Nanobody design against a YafQ family toxin

The target is a bacterial YafQ family toxin of a type II toxin-antitoxin system.

Target sequence: MLKPEFTGQFKKDYKRAVKRGCKPEKLEEVITLLCEEKPLPEKFRDHQLQNSRNYKGMRECHIEPDWLLIYRIEAERLVLELIRTGTHSDLF

Starting nanobody sequence: QVQLQESGGGLVQAGGSLRLSCAASGSIFSTYAVTWYRQAPGKQREWVATMLRYGDNIYASSVEGRFTLSRDNAKNTVYLQMNSLKPEDTAVYYCNLYIRSRDYWGQGTQVTVSS

Structure prediction before any mutation:
Amino acid sequence: MLKPEFTGQFKKDYKRAVKRGCKPEKLEEVITLLCEEKPLPEKFRDHQLQNSRNYKGMRECHIEPDWLLIYRIEAERLVLELIRTGTHSDLF
Amino acid sequence: QVQLQESGGGLVQAGGSLRLSCAASGSIFSTYAVTWYRQAPGKQREWVATMLRYGDNIYASSVEGRFTLSRDNAKNTVYLQMNSLKPEDTAVYYCNLYIRSRDYWGQGTQVTVSS
Repeated sequence: MLKPEFTGQFKKDYKRAVKRGCKPEKLEEVITLLCEEKPLPEKFRDHQLQNSRNYKGMRECHIEPDWLLIYRIEAERLVLELIRTGTHSDLF
Repeated sequence: QVQLQESGGGLVQAGGSLRLSCAASGSIFSTYAVTWYRQAPGKQREWVATMLRYGDNIYASSVEGRFTLSRDNAKNTVYLQMNSLKPEDTAVYYCNLYIRSRDYWGQGTQVTVSS
């Protein structure tokens, strides 16, 4: 089971999302699945970010249609690194 | 079946303190995020604080530094410690669980802060 790590920027992003009415449980459901290394259901549209200069080698999924999670798995450390969350406008 | 009950509200002078409780059946608070909201008369419900399953608790800017979340697993209870209370904190306070796309709310507890 991976250990989640929250960056300082991610914590700021998360606070902003919750203030906007995003439900914390929806994000934590996704984090739980990722920590258990289970495939995300198709509705989360999980994919690798190939063309992003800022997020190269990272993955993105959609907690909701306009609520994104950018993350990276560091397999050698057994860590789920939580990078950013928010709307597309927030992150790109 | 999830049932929530808030308690600990009351009348307090500005600068005072109250501790709110949110009790639920079973050990559900160790599994799910718990959120406090408040609603003053004629206003929209406002997010106050969230106890996350993962990571640190988070607080609205209006209460950060004054309010503190804690948990007692033996009593299946989450607490909201409210210090340095202001008249602007006057509201009905609700705890909330969001589980499998459903919101669960308590009936609320009134907090009144007099100047």

All structures and outcomes here are computed predictions rather than measurements, and real binding may differ.

The first mutant carries L52D in the binder's CDR2 and is predicted to bind more loosely than the starting design, which serves as the reference. L52 rests against target Y14 and E28, whereas with aspartate the binder has no reliable placement. A negative charge beside an aromatic ring and a glutamate is probably a poor substitute for a nonpolar side chain. The edit is dropped.

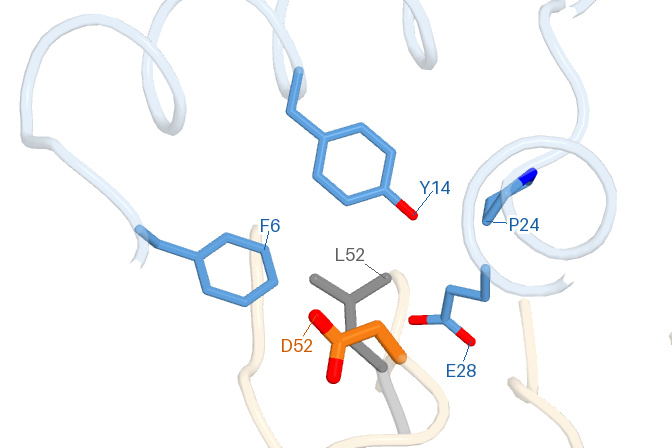
L52D overlaid on the reference pose near target F6, Y14, P24 and E28, with the old side chain gray, the new one orange and target residues blue. Throughout, dashed lines are the polar contacts of just the one model drawn; the text goes by what most predictions agree on, which may be fewer bonds.

For the D56K mutant, also in CDR2, the predicted affinity declines. Binder D56 forms a salt bridge with target K11, and with lysine there is no dependable model of the complex. The edit turns a pair of opposite charges into a pair of like ones, a plausible cause of the loss. D56 stays.

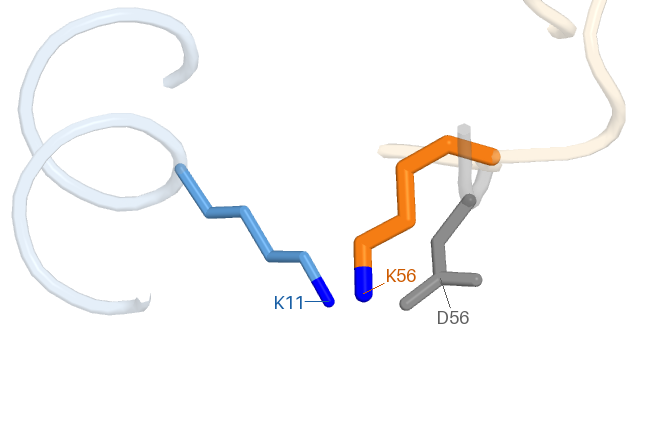
D56K overlaid on the reference pose, beside target K11.

Taken on its own, I58T in CDR2 appears to disfavor binding in the model. I58 makes a hydrophobic contact with target V18, while the mutant's position on the target is uncertain. Threonine keeps the branched shape but is smaller and carries a hydroxyl, which may suit a nonpolar neighbor badly. The reference is unchanged.

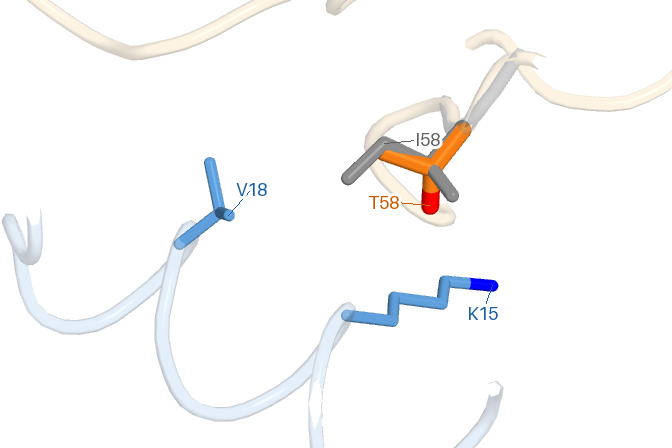
I58T overlaid on the reference pose, with target K15 and V18.

With the binder edit D56N, the complex is expected to form less readily. Asparagine is close to aspartate in size but cannot make the salt bridge to target K11, and no clear binding pose emerges. Since removing the charge and reversing it both hurt, the negative charge itself seems useful in this design, and D56 is kept.

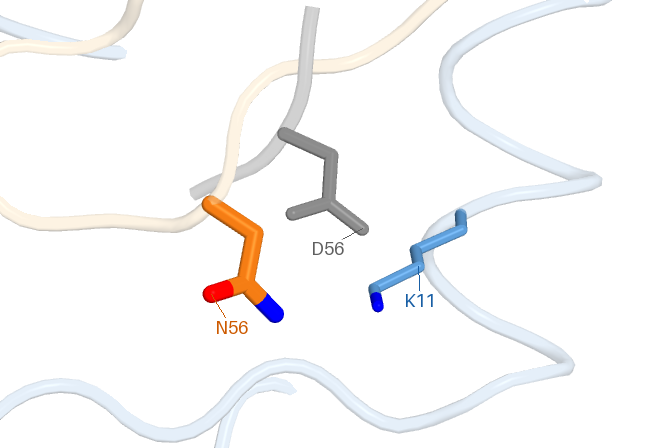
D56N beside target K11.

I58V yields a binder predicted to be about equivalent to the reference. Where I58 touches target V18, valine touches target K15, and binder Y54 loses its contact with target I31. Valine is about the size of threonine, so the trouble with I58T is more likely polarity than lost bulk. With no gain, the edit is not carried forward.

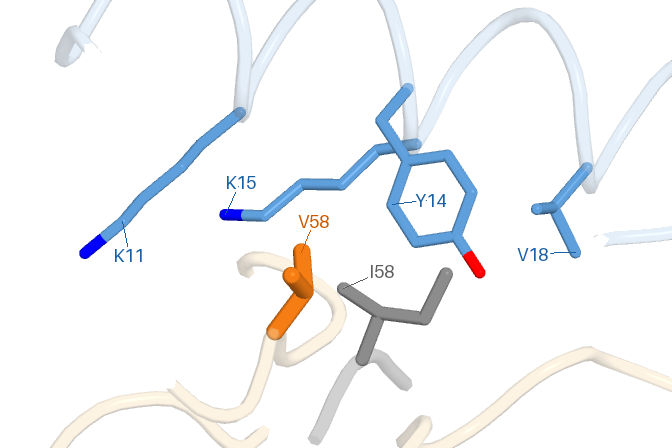
I58V among target K11, Y14, K15 and V18.

For the L52F mutant, the predicted affinity improves greatly. Phenylalanine keeps leucine's contacts with target Y14 and E28 and also reaches target F6 and I31. Around it, binder W47 comes against target Y14, binder T50 gains a hydrogen bond to that same tyrosine, and binder R53 forms a salt bridge with target E36, although binder Y54 gives up target I31. The ring seems to fill a nonpolar, partly aromatic patch more completely than leucine does. This mutant becomes the reference.

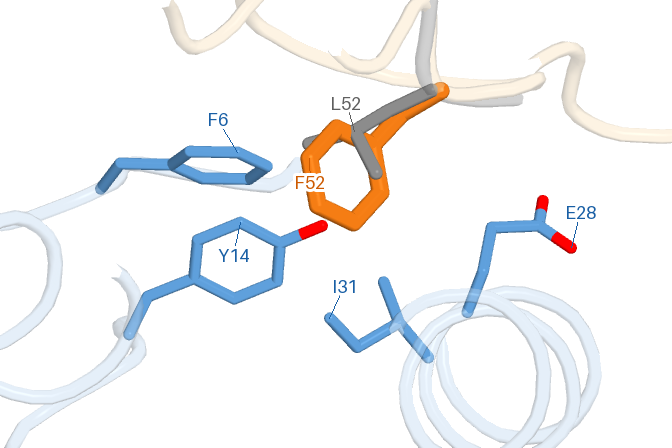
L52F with target F6, Y14, E28 and I31, the earlier binder overlaid on the new pose.

By itself, D56Y appears to strongly disfavor modelled binding. In the new reference, binder D56 lies against target F6 and K11 and pairs with the lysine's charge. Tyrosine retains only the contact with F6. Binder F52 also loses target I31, and binder Y54 loses its contact with target M1 and its hydrogen bond to target E36. The missing charge and added bulk probably unsettle the loop together, and the edit is discarded.

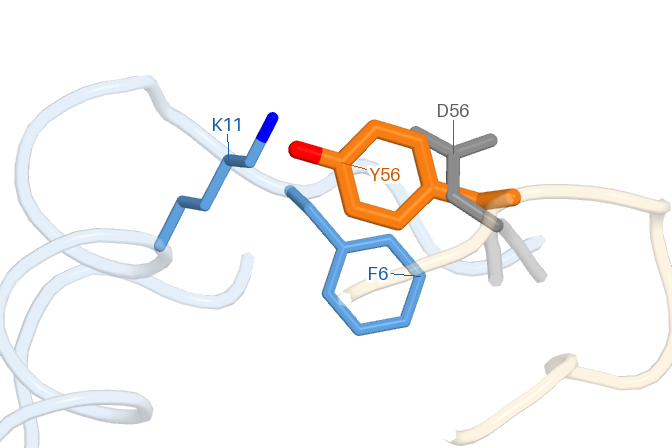
D56Y beside target F6 and K11.

With F52P in the binder, the complex is predicted to form less readily. Proline touches only target E28, giving up target F6, Y14 and I31. The hydrogen bond from binder T50 to target Y14 disappears, as does the packing of binder D56. New contacts, including a hydrogen bond from binder Y37 to target E25, apparently do not make up for the lost aromatic ring. F52 stays.

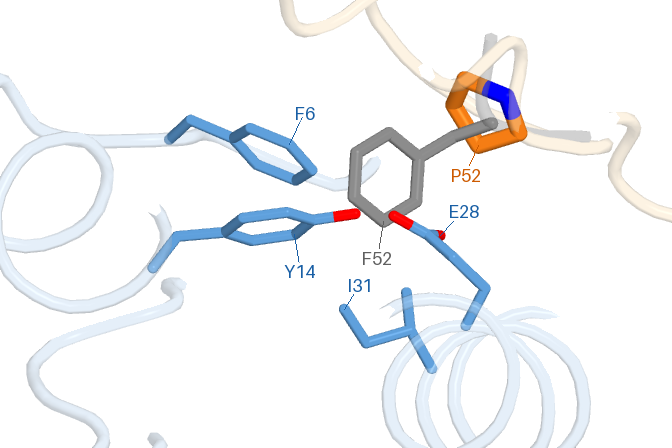
F52P with target F6, Y14, E28 and I31.

F52W, applied to the reference, yields a binder predicted to be looser. Tryptophan touches every target residue that phenylalanine does and adds target L27, so the contacts do not explain the decline. The larger ring may simply fit less comfortably. The reference keeps phenylalanine.

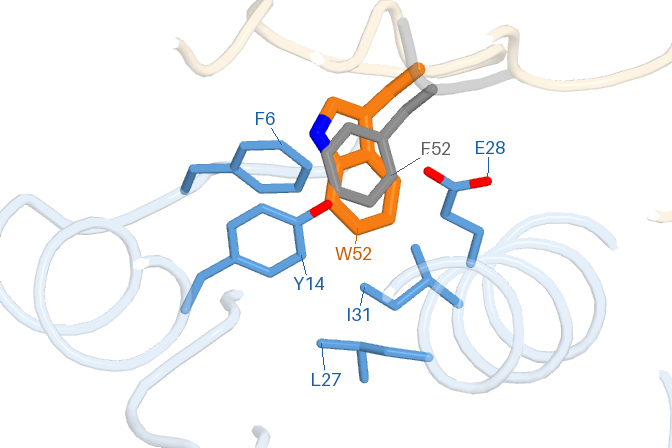
F52W with target F6, Y14, L27, E28 and I31.

For the Y54N mutant in CDR2, the computed affinity falls sharply. Y54 spreads across target M1, P4, T32, C35 and E36 and hydrogen bonds to that glutamate. Asparagine touches just target P4 and F6, with a hydrogen bond to the proline's backbone. The binder shifts and picks up contacts elsewhere, but its R53 loses the salt bridge to target E36 and its F52 leaves target I31. A small amide seems unable to replace so broad a surface, and Y54 is retained.

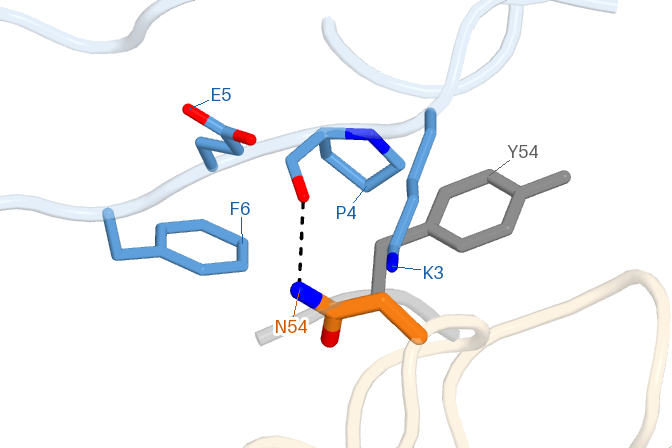
Y54N with target K3, P4, E5 and F6, the earlier binder overlaid on the new pose.

Taken alone, F52I appears to weigh heavily against predicted binding. The ring that meets target F6, Y14, E28 and I31 is gone, and the binder can no longer be placed with confidence. Hydrophobicity alone is evidently not enough here, and isoleucine may lack the reach and flat face of phenylalanine. The edit is dropped.

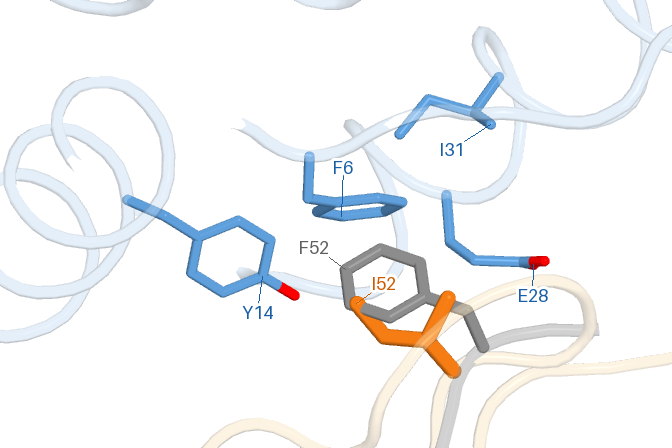
F52I with target F6, Y14, E28 and I31.

With T50Y in CDR2, the complex is expected to form far less readily. Binder T50 sits against target Y14 and hydrogen bonds to it, while the mutant gives no trustworthy pose. There may be too little room for another ring where binder W47 and F52 already gather around that tyrosine. T50 stays.

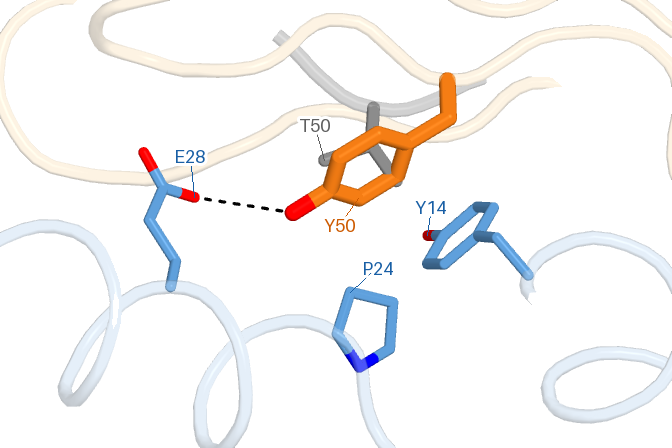
T50Y near target Y14, P24 and E28.

I58R yields a binder predicted to be much looser. In the current reference, I58 lies against target F6, Y14 and K15, and with arginine the arrangement of the complex is unresolved. A long, positive side chain probably spoils the nonpolar packing and may be repelled by the target's nearby lysines. The reference keeps I58.

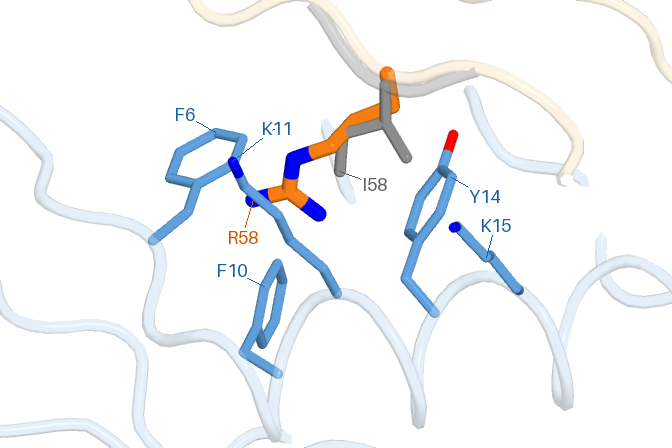
I58R overlaid on the reference pose, with target F6, F10, K11, Y14 and K15.

For the F52Y mutant, the predicted affinity drops steeply. The edit only adds a hydroxyl to the binder ring that contacts target F6, Y14, E28 and I31, yet no convincing pose remains. One reading is that the ring's tip points into a snug nonpolar space where a hydroxyl finds neither room nor a partner. F52 is kept.

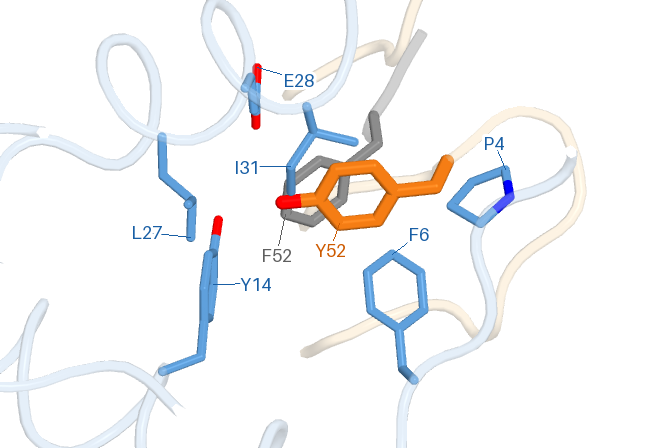
F52Y with target P4, F6, Y14, L27, E28 and I31.

On its own, G55L in CDR2 appears to favor binding in the model. Glycine only grazes target P4 and F6, whereas leucine settles against both and reaches target L82, probably covering hydrophobic surface that was unused. Binder A33 gains a backbone hydrogen bond with target E25, and binder E64 a salt bridge with target K11. In exchange, binder F52 loses target F6 and I31, and binder D56 no longer packs against target K11. The mutant, carrying L52F and G55L, becomes the reference.

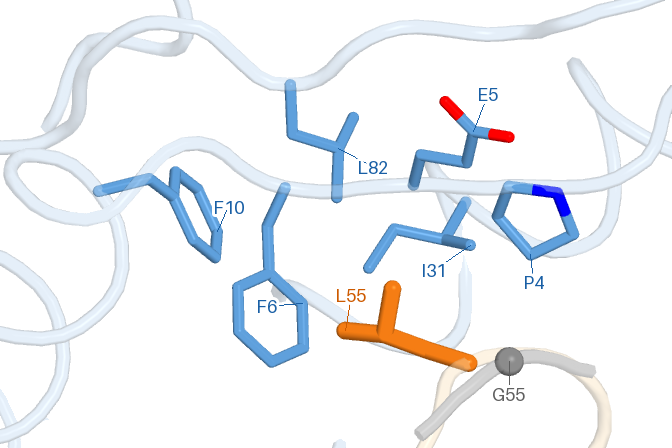
G55L with target P4, E5, F6, F10, I31 and L82.

With T50R in the binder, the complex is predicted to form far less readily. Arginine trades threonine's hydrogen bond and packing at target Y14 for a salt bridge with target E25, and the binder moves. Its F52 picks up target P24 and E25, while its Y32 and A33 lose their contacts with target E25. As with tyrosine, a large side chain at position 50 seems incompatible with the reference pose, even when it finds a charged partner. The edit is discarded.

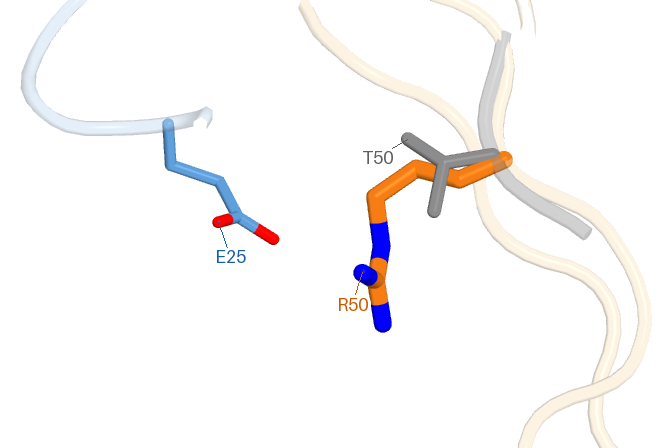
T50R beside target E25, the earlier binder overlaid on the new pose.

Y32R, applied to CDR1 of the reference, yields a binder predicted to be tighter. Tyrosine merely leans on target E25, while arginine forms a salt bridge with it. Binder T50 also gains contact with target P24, and binder F52 with target L27. The same glutamate is the partner in T50R, so the difference is probably that position 32 can reach it without displacing the binder. The edit is kept.

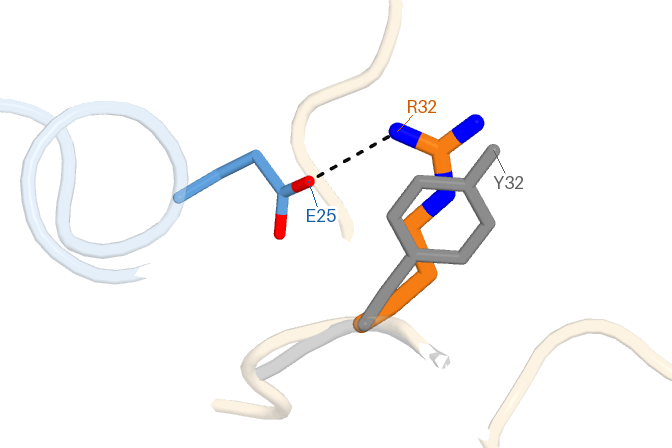
Y32R beside target E25.

The best design overall combines Y32R, L52F and G55L. It is predicted to bind far better than the starting nanobody, and its interface is modelled with confidence.

Final sequence: QVQLQESGGGLVQAGGSLRLSCAASGSIFSTRAVTWYRQAPGKQREWVATMFRYLDNIYASSVEGRFTLSRDNAKNTVYLQMNSLKPEDTAVYYCNLYIRSRDYWGQGTQVTVSS

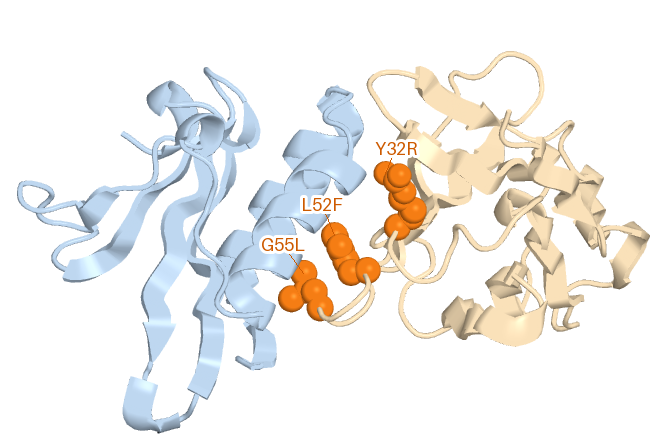
The whole final complex, with the target pale blue, the binder pale orange and the side chains changed by Y32R, L52F and G55L as orange spheres.

The predictions favor a binder whose CDR2 covers the target's nonpolar surface with closely fitted side chains. Position 52 does best with phenylalanine, which ends up against target Y14, L27 and E28. Tyrosine at 54 spans the target's N-terminal residues and the helix bearing T32, C35 and E36, and leucine at 55 covers target P4, F6 and L82. Position 58 suits a branched nonpolar residue, with valine matching isoleucine in the starting design. Position 50 suits a small threonine that hydrogen bonds to target Y14, which the binder's framework W47 also covers.

Around this core, the predictions favor complementary charges: binder R32 with target E25, binder R53 with target E36, binder E64 with target K11 and K15, and binder D103 with target K23, though only the first pairing is tested by an edit. Aspartate is preferred at binder position 56 over every replacement tried, even though its salt bridge to target K11 is absent from the final model. The changes to avoid in the binder are bulk at 50, a polar or charged residue at 58, a small amide in place of the ring at 54, and departures from phenylalanine at 52, even to tyrosine or tryptophan.